Fitting a nanobody to a charged, helical surface

A surface that mixes oily side chains with charges of both signs poses an awkward problem: a binder has to cover the oily parts without burying a charge that has no partner. The site on this target, a DUF1798 family protein from Piscibacillus halophilus, is such a surface. All structures and binding effects described here come from computation, and none has been measured.

The target sequence is: MRLTEEIKNRDLEEMHHRYFYERKFDRKNYDDFNLMKQEATPVFEKIEKWEEEANTHVHKLPIFPNQIKNTKDNIEIMILHSYFNDVRKKRFVELYQSVQYNLNLILDQ

The starting nanobody is: QVQLQESGGGLVEAGGSLRLSCLGSGLFSRLLAMGWFRQAPGKEREFVASISAIDGRKNYADSVKGRFTISRDNAKNTVYLQMSSLKPEDTAVYYCAGFFVGRPDVWGQGTQVTVSS

Predicted starting complex, target first:
């Protein structure tokens, strides 16, 4: 699955970099919120397509359907936290590792 | 087509309370957040409160923190703003908004809140 590789190697790494090294956006600032929305829309759309593909092939994957949904939900949460930096570093790293684990299960097929 | 309709505005004395409702209709796929903004005469529209559809976080303008509470009924795409300890400075038209991924944001037509001293 090409989308799984893109999400793991490009989008997830961009979120990690943004969380640790870029400026914090303000949830209360409408300009910040709109900029986050404009930048993140392609990633939200990609994750939706990824979930559809993964569910279509779930019988051939080494994961359960609920792991697909949890992975999508965790990625969407990570997008927001990467911009707003409103979660502790430990929690962000836990989300990152959980998503990486599930994506690697799919890719090692 | 998504539509938002506010209700619950009116005239209230200072120190009083009011509950605004925002009823959503239509397809709410790709919703990121819903919120409340307000605009007093001669001023720019300002943020009041928001609630995320993704992680459930609530945020408030400093001027209303501790006095206003936002909540959402996910099953009905309805958002509420419970306002208490109202001040004349809270007088404004209050707008509900829905923010979406890859779709236009939607705004209600507004409901007037007037706080008399």
């Amino acid at each position: 699955m090409r989308l799984t590789e893109e999400i793991k190697n490009r989008d997830l790494e961009e979120m990690h970099h943004r969380y640790f090294y870029e400026r914090k956006f303000d949830r209360k600032n409408y300009d910040d919120f709109n900029l986050m929305k404009q930048e993140a829309t392609p990633v939200f759309e990609k994750i939706e397509k990824w979930e559809e593909e993964a569910n279509t092939h779930v019988h051939k994957l080494p994961i359960f359907p609920n792991q697909i949904k949890n992975t999508k939900d965790n990625i969407e949460i990570m997008i927001l936290h990467s911009y707003f930096n409103d979660v502790r570093k430990k929690r962000f790293v836990e989300l990152y590792q959980s998503v990486q684990y599930n994506l690697n299960l799919i890719l090692d097929q | 087509q998504v539509q938002l309709q506010e209700s619950g505005g009116g005239l209230v004395e200072a120190g009083g309370s009011l509950r605004l409702s925002c009823l959503g209709s239509g397809l709410f796929s790709r919703l990121l957040a819903m919120g409340w903004f307000r605009q007093a005469p001669g001023k720019e529209r300002e943020f009041v409160a928001s609630i995320s559809a993704i992680d459930g976080r609530k945020n408030y303008a400093d001027s209303v923190k501790g006095r206003f509470t936002i909540s959402r009924d996910n099953a009905k795409n309805t958002v509420y703003l419970q306002m208490s300890s109202l001040k004349p400075e809270d007088t404004a038209v209050y707008y509900c908004a829905g923010f979406f991924v890859g779709r236009p944001d939607v705004w209600g037509q507004g409901t007037q809140v007037t706080v008399s001293s």

Residues are numbered sequentially along each chain, not by an antibody scheme. The nanobody's binding loops divide the site among them. CDR1 reaches the target's Phe44, Glu45 and Glu48, CDR2 covers its Arg27, Ile77 and Leu80, and CDR3 lies along its Tyr30, Phe33 and Lys37. Each candidate is built on the best design so far.

What does G102Y do to a CDR3 glycine that only grazes the target's Thr41 and Glu45? The candidate ranks worse than the start. The tyrosine lies against target Glu45 and Glu48 and hydrogen-bonds to the latter, but the binder's Arg30 loses its salt bridge to Glu45. The ring may displace more than it adds.

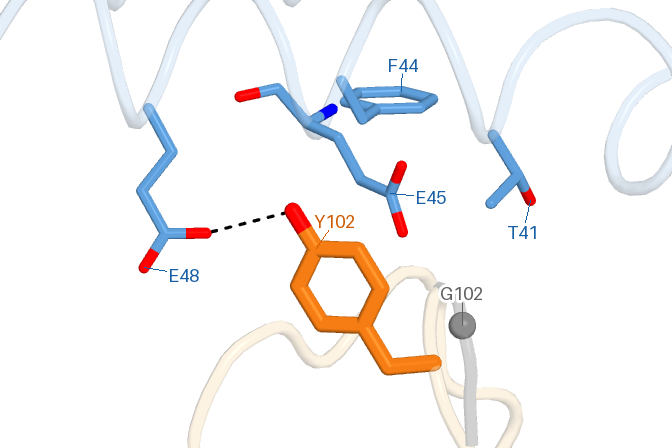
G102Y near target Thr41, Glu45 and Glu48, with the old side chain in gray, the new one in orange and target residues in blue. Each close-up shows one of several predicted models, with close polar atoms joined by dashes; the text follows the consensus of the predictions, so the two can differ.

How does S29K fare, replacing a CDR1 serine with no lasting target contact? Predicted binding is essentially unchanged, so the starting design stays. Lys29 forms a salt bridge with target Glu48, which may add little because the binder's Arg30 already pairs with that acid.

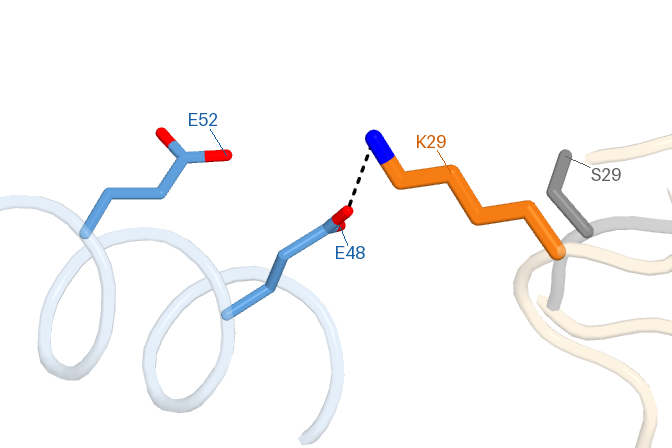
S29K beside target Glu48 and Glu52.

What about I54V/D55E/F100Y, where Ile54 rests on target Glu76, Ile77 and Leu80, Asp55 pairs with target Arg27, and the Phe100 backbone hydrogen-bonds to target Lys37? This is computed to be strongly unfavorable. No reliable bound arrangement emerges, so contacts cannot show which of these chemically modest changes is responsible.

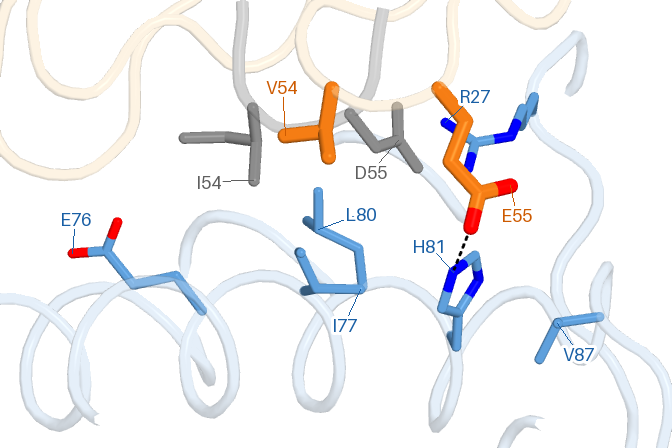
I54V and D55E among target Arg27, Glu76, Ile77 and Leu80.

What happens with S29K/R30G/R57I? Ser29 has no steady partner, Arg30 pairs with target Glu45 and Glu48, and Arg57 bonds to target Asp86 while pressing against the like-charged Arg27. The candidate is predicted to bind more tightly and becomes the best design so far. Lys29 takes over Glu48, Gly30 makes no steady contact, Ile57 leans on Arg27, and the binder's Asp105 gains a hydrogen bond to target Tyr30. Separating two arginines may help, as may a more flexible CDR1, but no single change can take the credit.

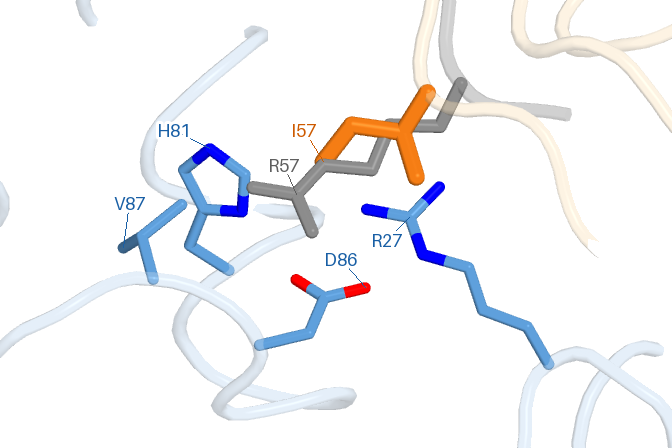
R57I beside target Arg27 and Asp86.

Where does K29S/F99L/V101L lead, given that Lys29 pairs with target Glu48, Phe99 meets target Tyr30 and Phe33, and Val101 touches target Thr41 and Phe44? It ranks far worse, and the model cannot place it with confidence. Giving up a salt bridge while reshaping the hydrophobic face of CDR3 may be too much at once.

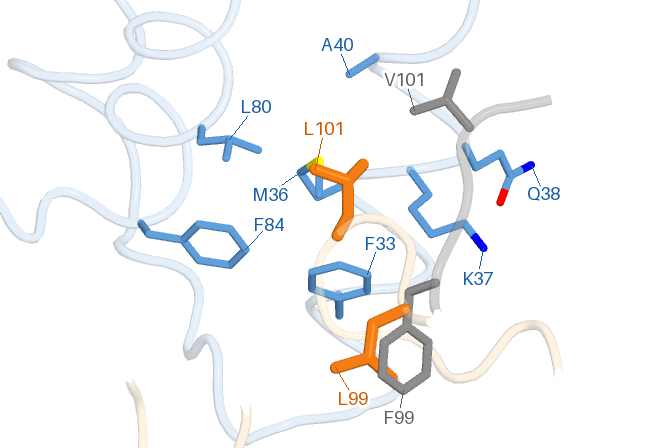
V101L and F99L, laid onto the earlier design's pose, near target Phe33, Lys37 and Ala40.

Does I57L matter, at a side chain resting on target Arg27? The ranking hardly moves, and isoleucine stays. Leucine makes the same contact, suggesting that the position of the branch is unimportant here.

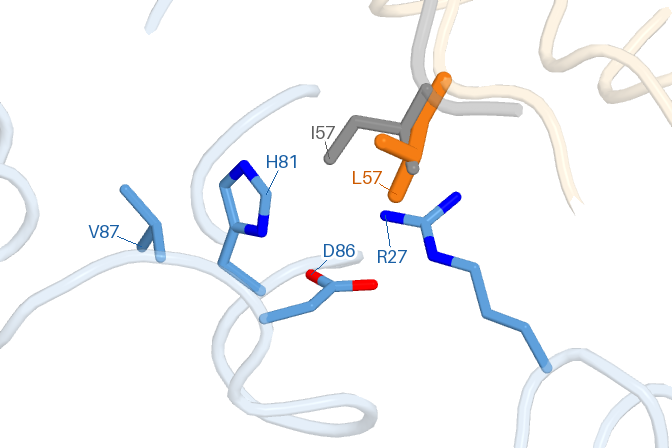
I57L near target Arg27, His81 and Asp86.

What does F99P do to the ring that sits against target Tyr30 and Phe33? The nanobody is predicted to bind much more weakly, with no dependable docking geometry. Proline both removes the aromatic surface and constrains the backbone, and either could unsettle CDR3.

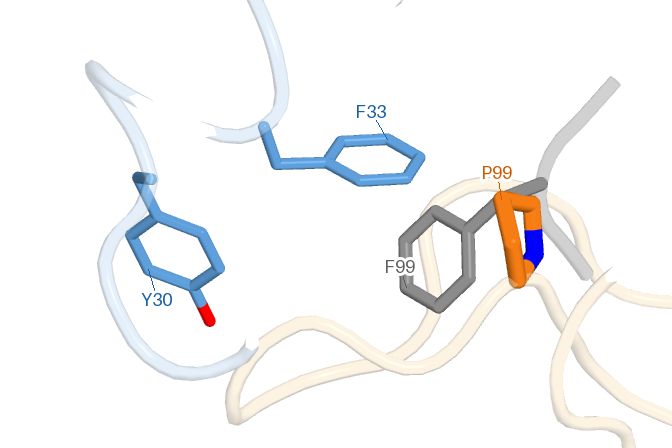
F99P with target Tyr30 and Phe33.

How about I57M/R103K/D105L? Ile57 touches target Arg27, Arg103 has no regular partner, and Asp105 bonds to target Tyr30 and Lys37. The combination is computed to be highly unfavorable, and its placement is uncertain. Leucine can form neither the aspartate's hydrogen bond nor its salt bridge, making D105L a plausible but unproven cause.

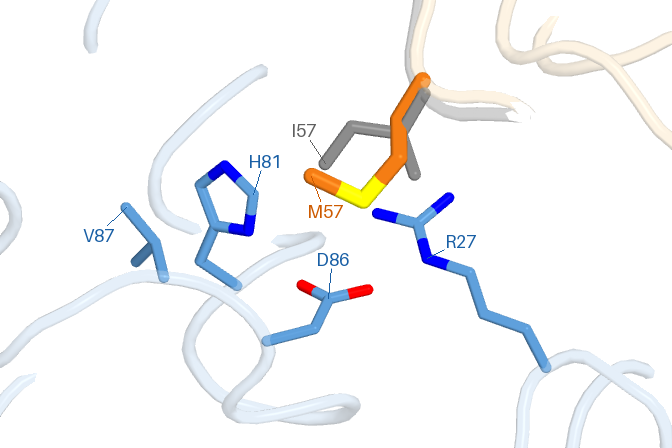
I57M near target Arg27 and Asp86.

What follows from R103E, which reverses a CDR3 charge that has no steady target contact? It ranks better and is carried forward. Glu103 makes a backbone hydrogen bond to target Lys37. Elsewhere, the binder's Phe37 gains contact with target Tyr30, while its Leu32 loses contact with target Phe33. An acid probably suits the neighborhood of Lys37 better than another positive charge does.

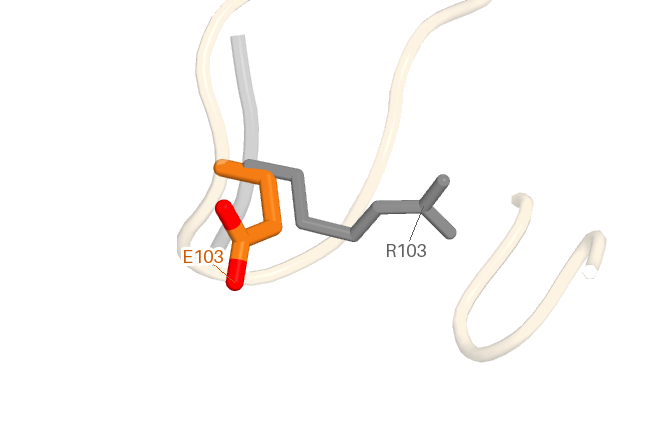
R103E, with no target residue close enough to be drawn.

And I57K/K58I, where Ile57 lies on target Arg27 and Lys58 makes no lasting contact? The pair is predicted to bind more tightly, giving a new best design so far. Lys57 touches both Arg27 and Asp86 of the target, while Ile58 remains out of contact. Reaching the acid may outweigh sitting beside the arginine, though an indirect effect of Ile58 is also possible.

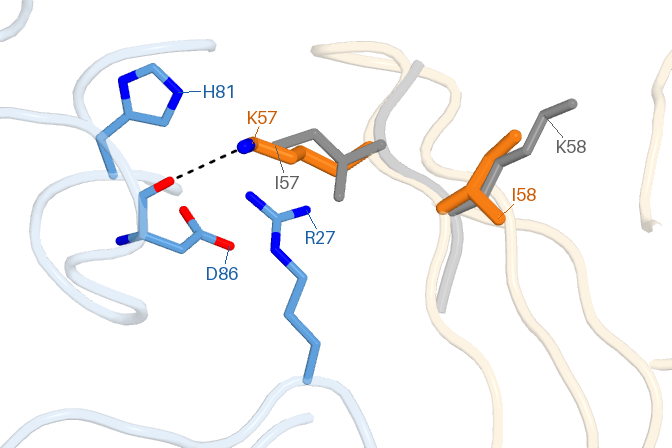
I57K and K58I with target Arg27, His81 and Asp86.

What comes of N59D/G102L, when Asn59 lies against target Arg27 and Lys28 and Gly102 just brushes target Thr41 and Glu45? The result ranks far worse. Asp59 keeps only Lys28, with no salt bridge, and Leu102 meets Glu45. The binder's Leu32 replaces its Ala33 against target Phe33, and its Val101 gains a backbone hydrogen bond to Thr41. These scattered shifts suggest that the loops settle differently, perhaps to accommodate bulk at position 102.

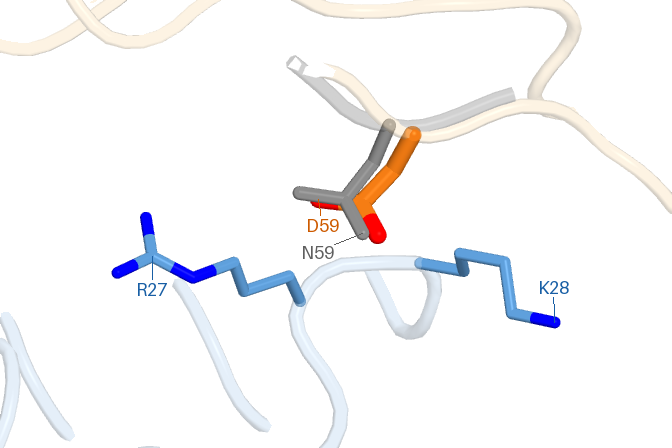
N59D beside target Arg27 and Lys28.

How does K29H/K57H compare, replacing the lysine paired with target Glu48 and the one touching target Arg27 and Asp86? It is predicted to bind more weakly. His29 offers Glu48 a hydrogen bond in place of a salt bridge, and His57 keeps only Arg27. Shorter and mostly neutral, histidine is likely a poorer partner for these acids.

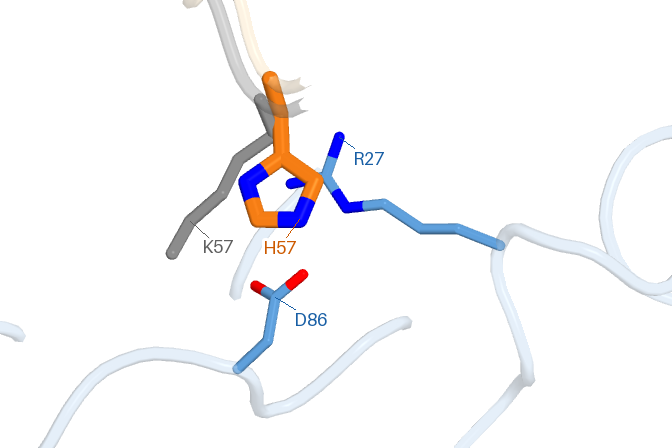
K57H with target Arg27 and Asp86.

What is the effect of F99M/E103S/D105W? Phe99 contacts target Tyr30 and Phe33, Glu103 has a backbone hydrogen bond to target Lys37, and Asp105 links Tyr30 and Lys37. The set is computed to be unfavorable. Met99 retains only Phe33, Ser103 preserves the backbone bond, and Trp105 lies on target Tyr30 and Asn34, hydrogen-bonding to the latter. The binder's Leu32 and Phe37 also lose touch with Lys37 and Tyr30, respectively. The new packing may not repay the lost salt bridge.

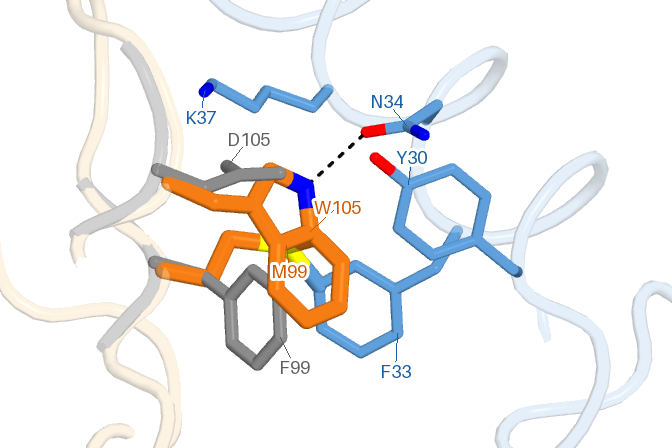
D105W and F99M among target Tyr30, Phe33, Asn34 and Lys37.

What about I54P/F99M, altering the isoleucine on target Glu76, Ile77 and Leu80 and the phenylalanine on target Tyr30 and Phe33? It ranks about level and is not kept. Pro54 loses Ile77, while Met99 holds both rings and extends to target Asn34 and Lys37. The binder's Ser52 gains a hydrogen bond to target Arg27, and its Asp105 settles against Tyr30. Gains and losses may cancel, or both changes may be neutral.

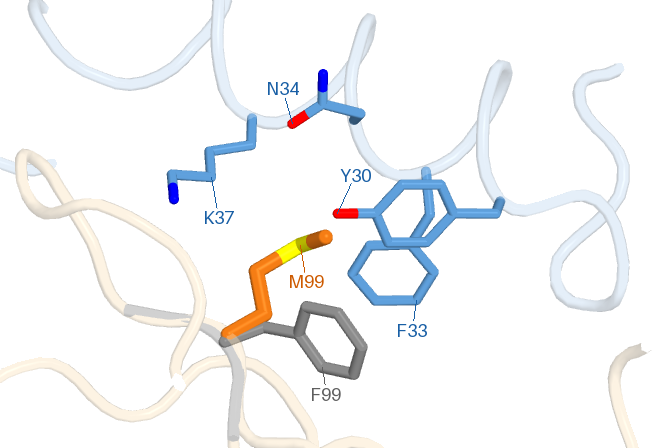
F99M with target Tyr30, Phe33, Asn34 and Lys37.

How does D55N/D105S turn out, when Asp55 pairs with target Arg27 and touches Ile77, and Asp105 bonds to target Tyr30 and Lys37? This candidate is predicted to bind far more weakly, and no trustworthy complex results. Both replacements are polar but uncharged, which points to the missing salt bridges without separating their roles.

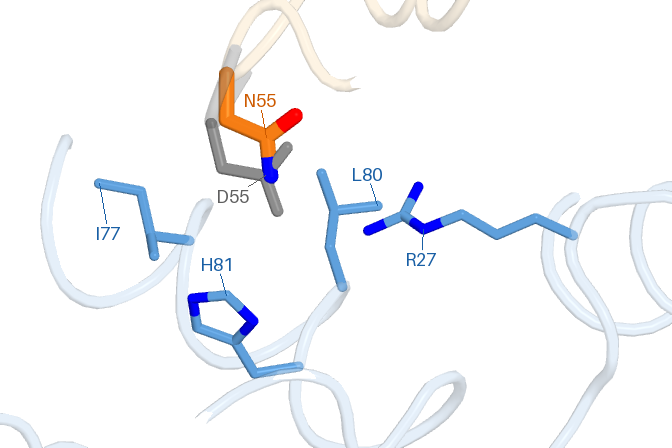
D55N near target Arg27 and Ile77.

What does D105N do alone, at the aspartate that hydrogen-bonds to target Tyr30 and forms a salt bridge with target Lys37? It is computed to be very unfavorable. Asn105 manages only a hydrogen bond to Lys37. Since the two side chains are nearly the same size, the carboxylate's charge and bonding pattern appear to be what matters.

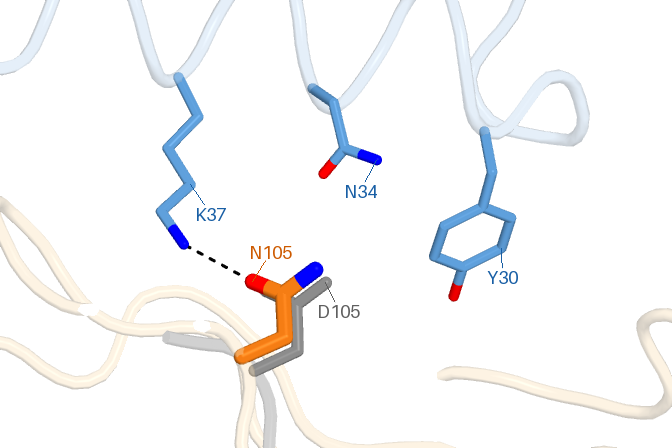
D105N among target Tyr30, Asn34 and Lys37.

What happens under D55Q/E103K, which replaces the aspartate at target Arg27 and Ile77 and the glutamate with a backbone bond to target Lys37? The candidate ranks much worse and has no convincing bound position. Removing the partner of Arg27 and returning positive charge near Lys37 could both contribute.

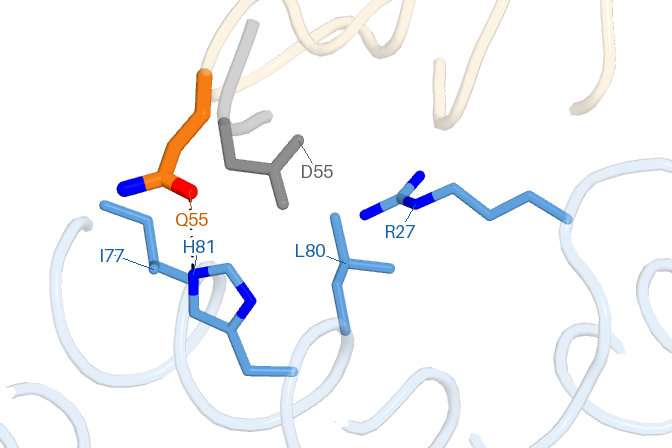
D55Q near target Arg27, Ile77 and Leu80.

The best design overall carries S29K/R30G/R57K/K58I/R103E and is predicted to bind far more tightly than the start, with a confidently modelled interface.

Its sequence is: QVQLQESGGGLVEAGGSLRLSCLGSGLFKGLLAMGWFRQAPGKEREFVASISAIDGKINYADSVKGRFTISRDNAKNTVYLQMSSLKPEDTAVYYCAGFFVGEPDVWGQGTQVTVSS

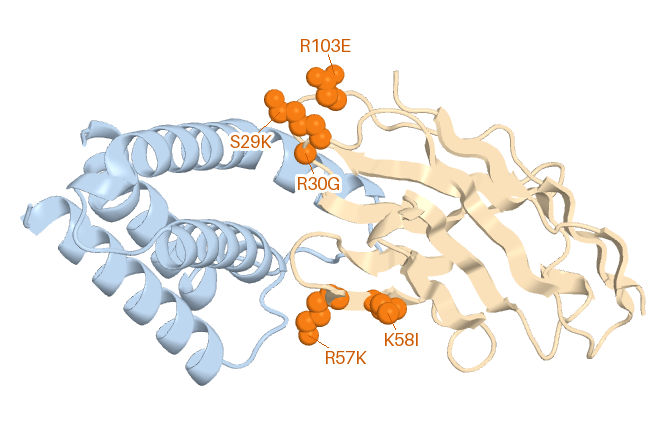
The final complex, with the target in pale blue, the binder in pale orange and side chains that differ from the start as orange spheres.

The predictions favor a binder that presents acids to this target's basic residues. Asp105, against target Lys37 and Tyr30, is the clearest case, and glutamate is preferred over arginine at nearby position 103. The binder's Asp55 pairs with target Arg27, though it is only ever changed alongside other residues, and its untested Asp62 pairs with target Lys28. Facing target Glu48 and Asp86, the favored combinations place lysines at binder positions 29 and 57, accompanied by Gly30 and Ile58.

Hydrophobic side chains fill in between the charges. The binder's Phe37, Phe99 and Trp107 gather around target Tyr30, its Leu32 and Val101 cover target Phe44, and its Ile54 sits on target Ile77 and Leu80. There is some latitude here, since Pro54 and Met99 are tolerated together. The predictions argue against proline at binder position 99, bulk at 102, paired histidines at 29 and 57, and neutralizing the interface aspartates, even with a side chain of nearly identical shape.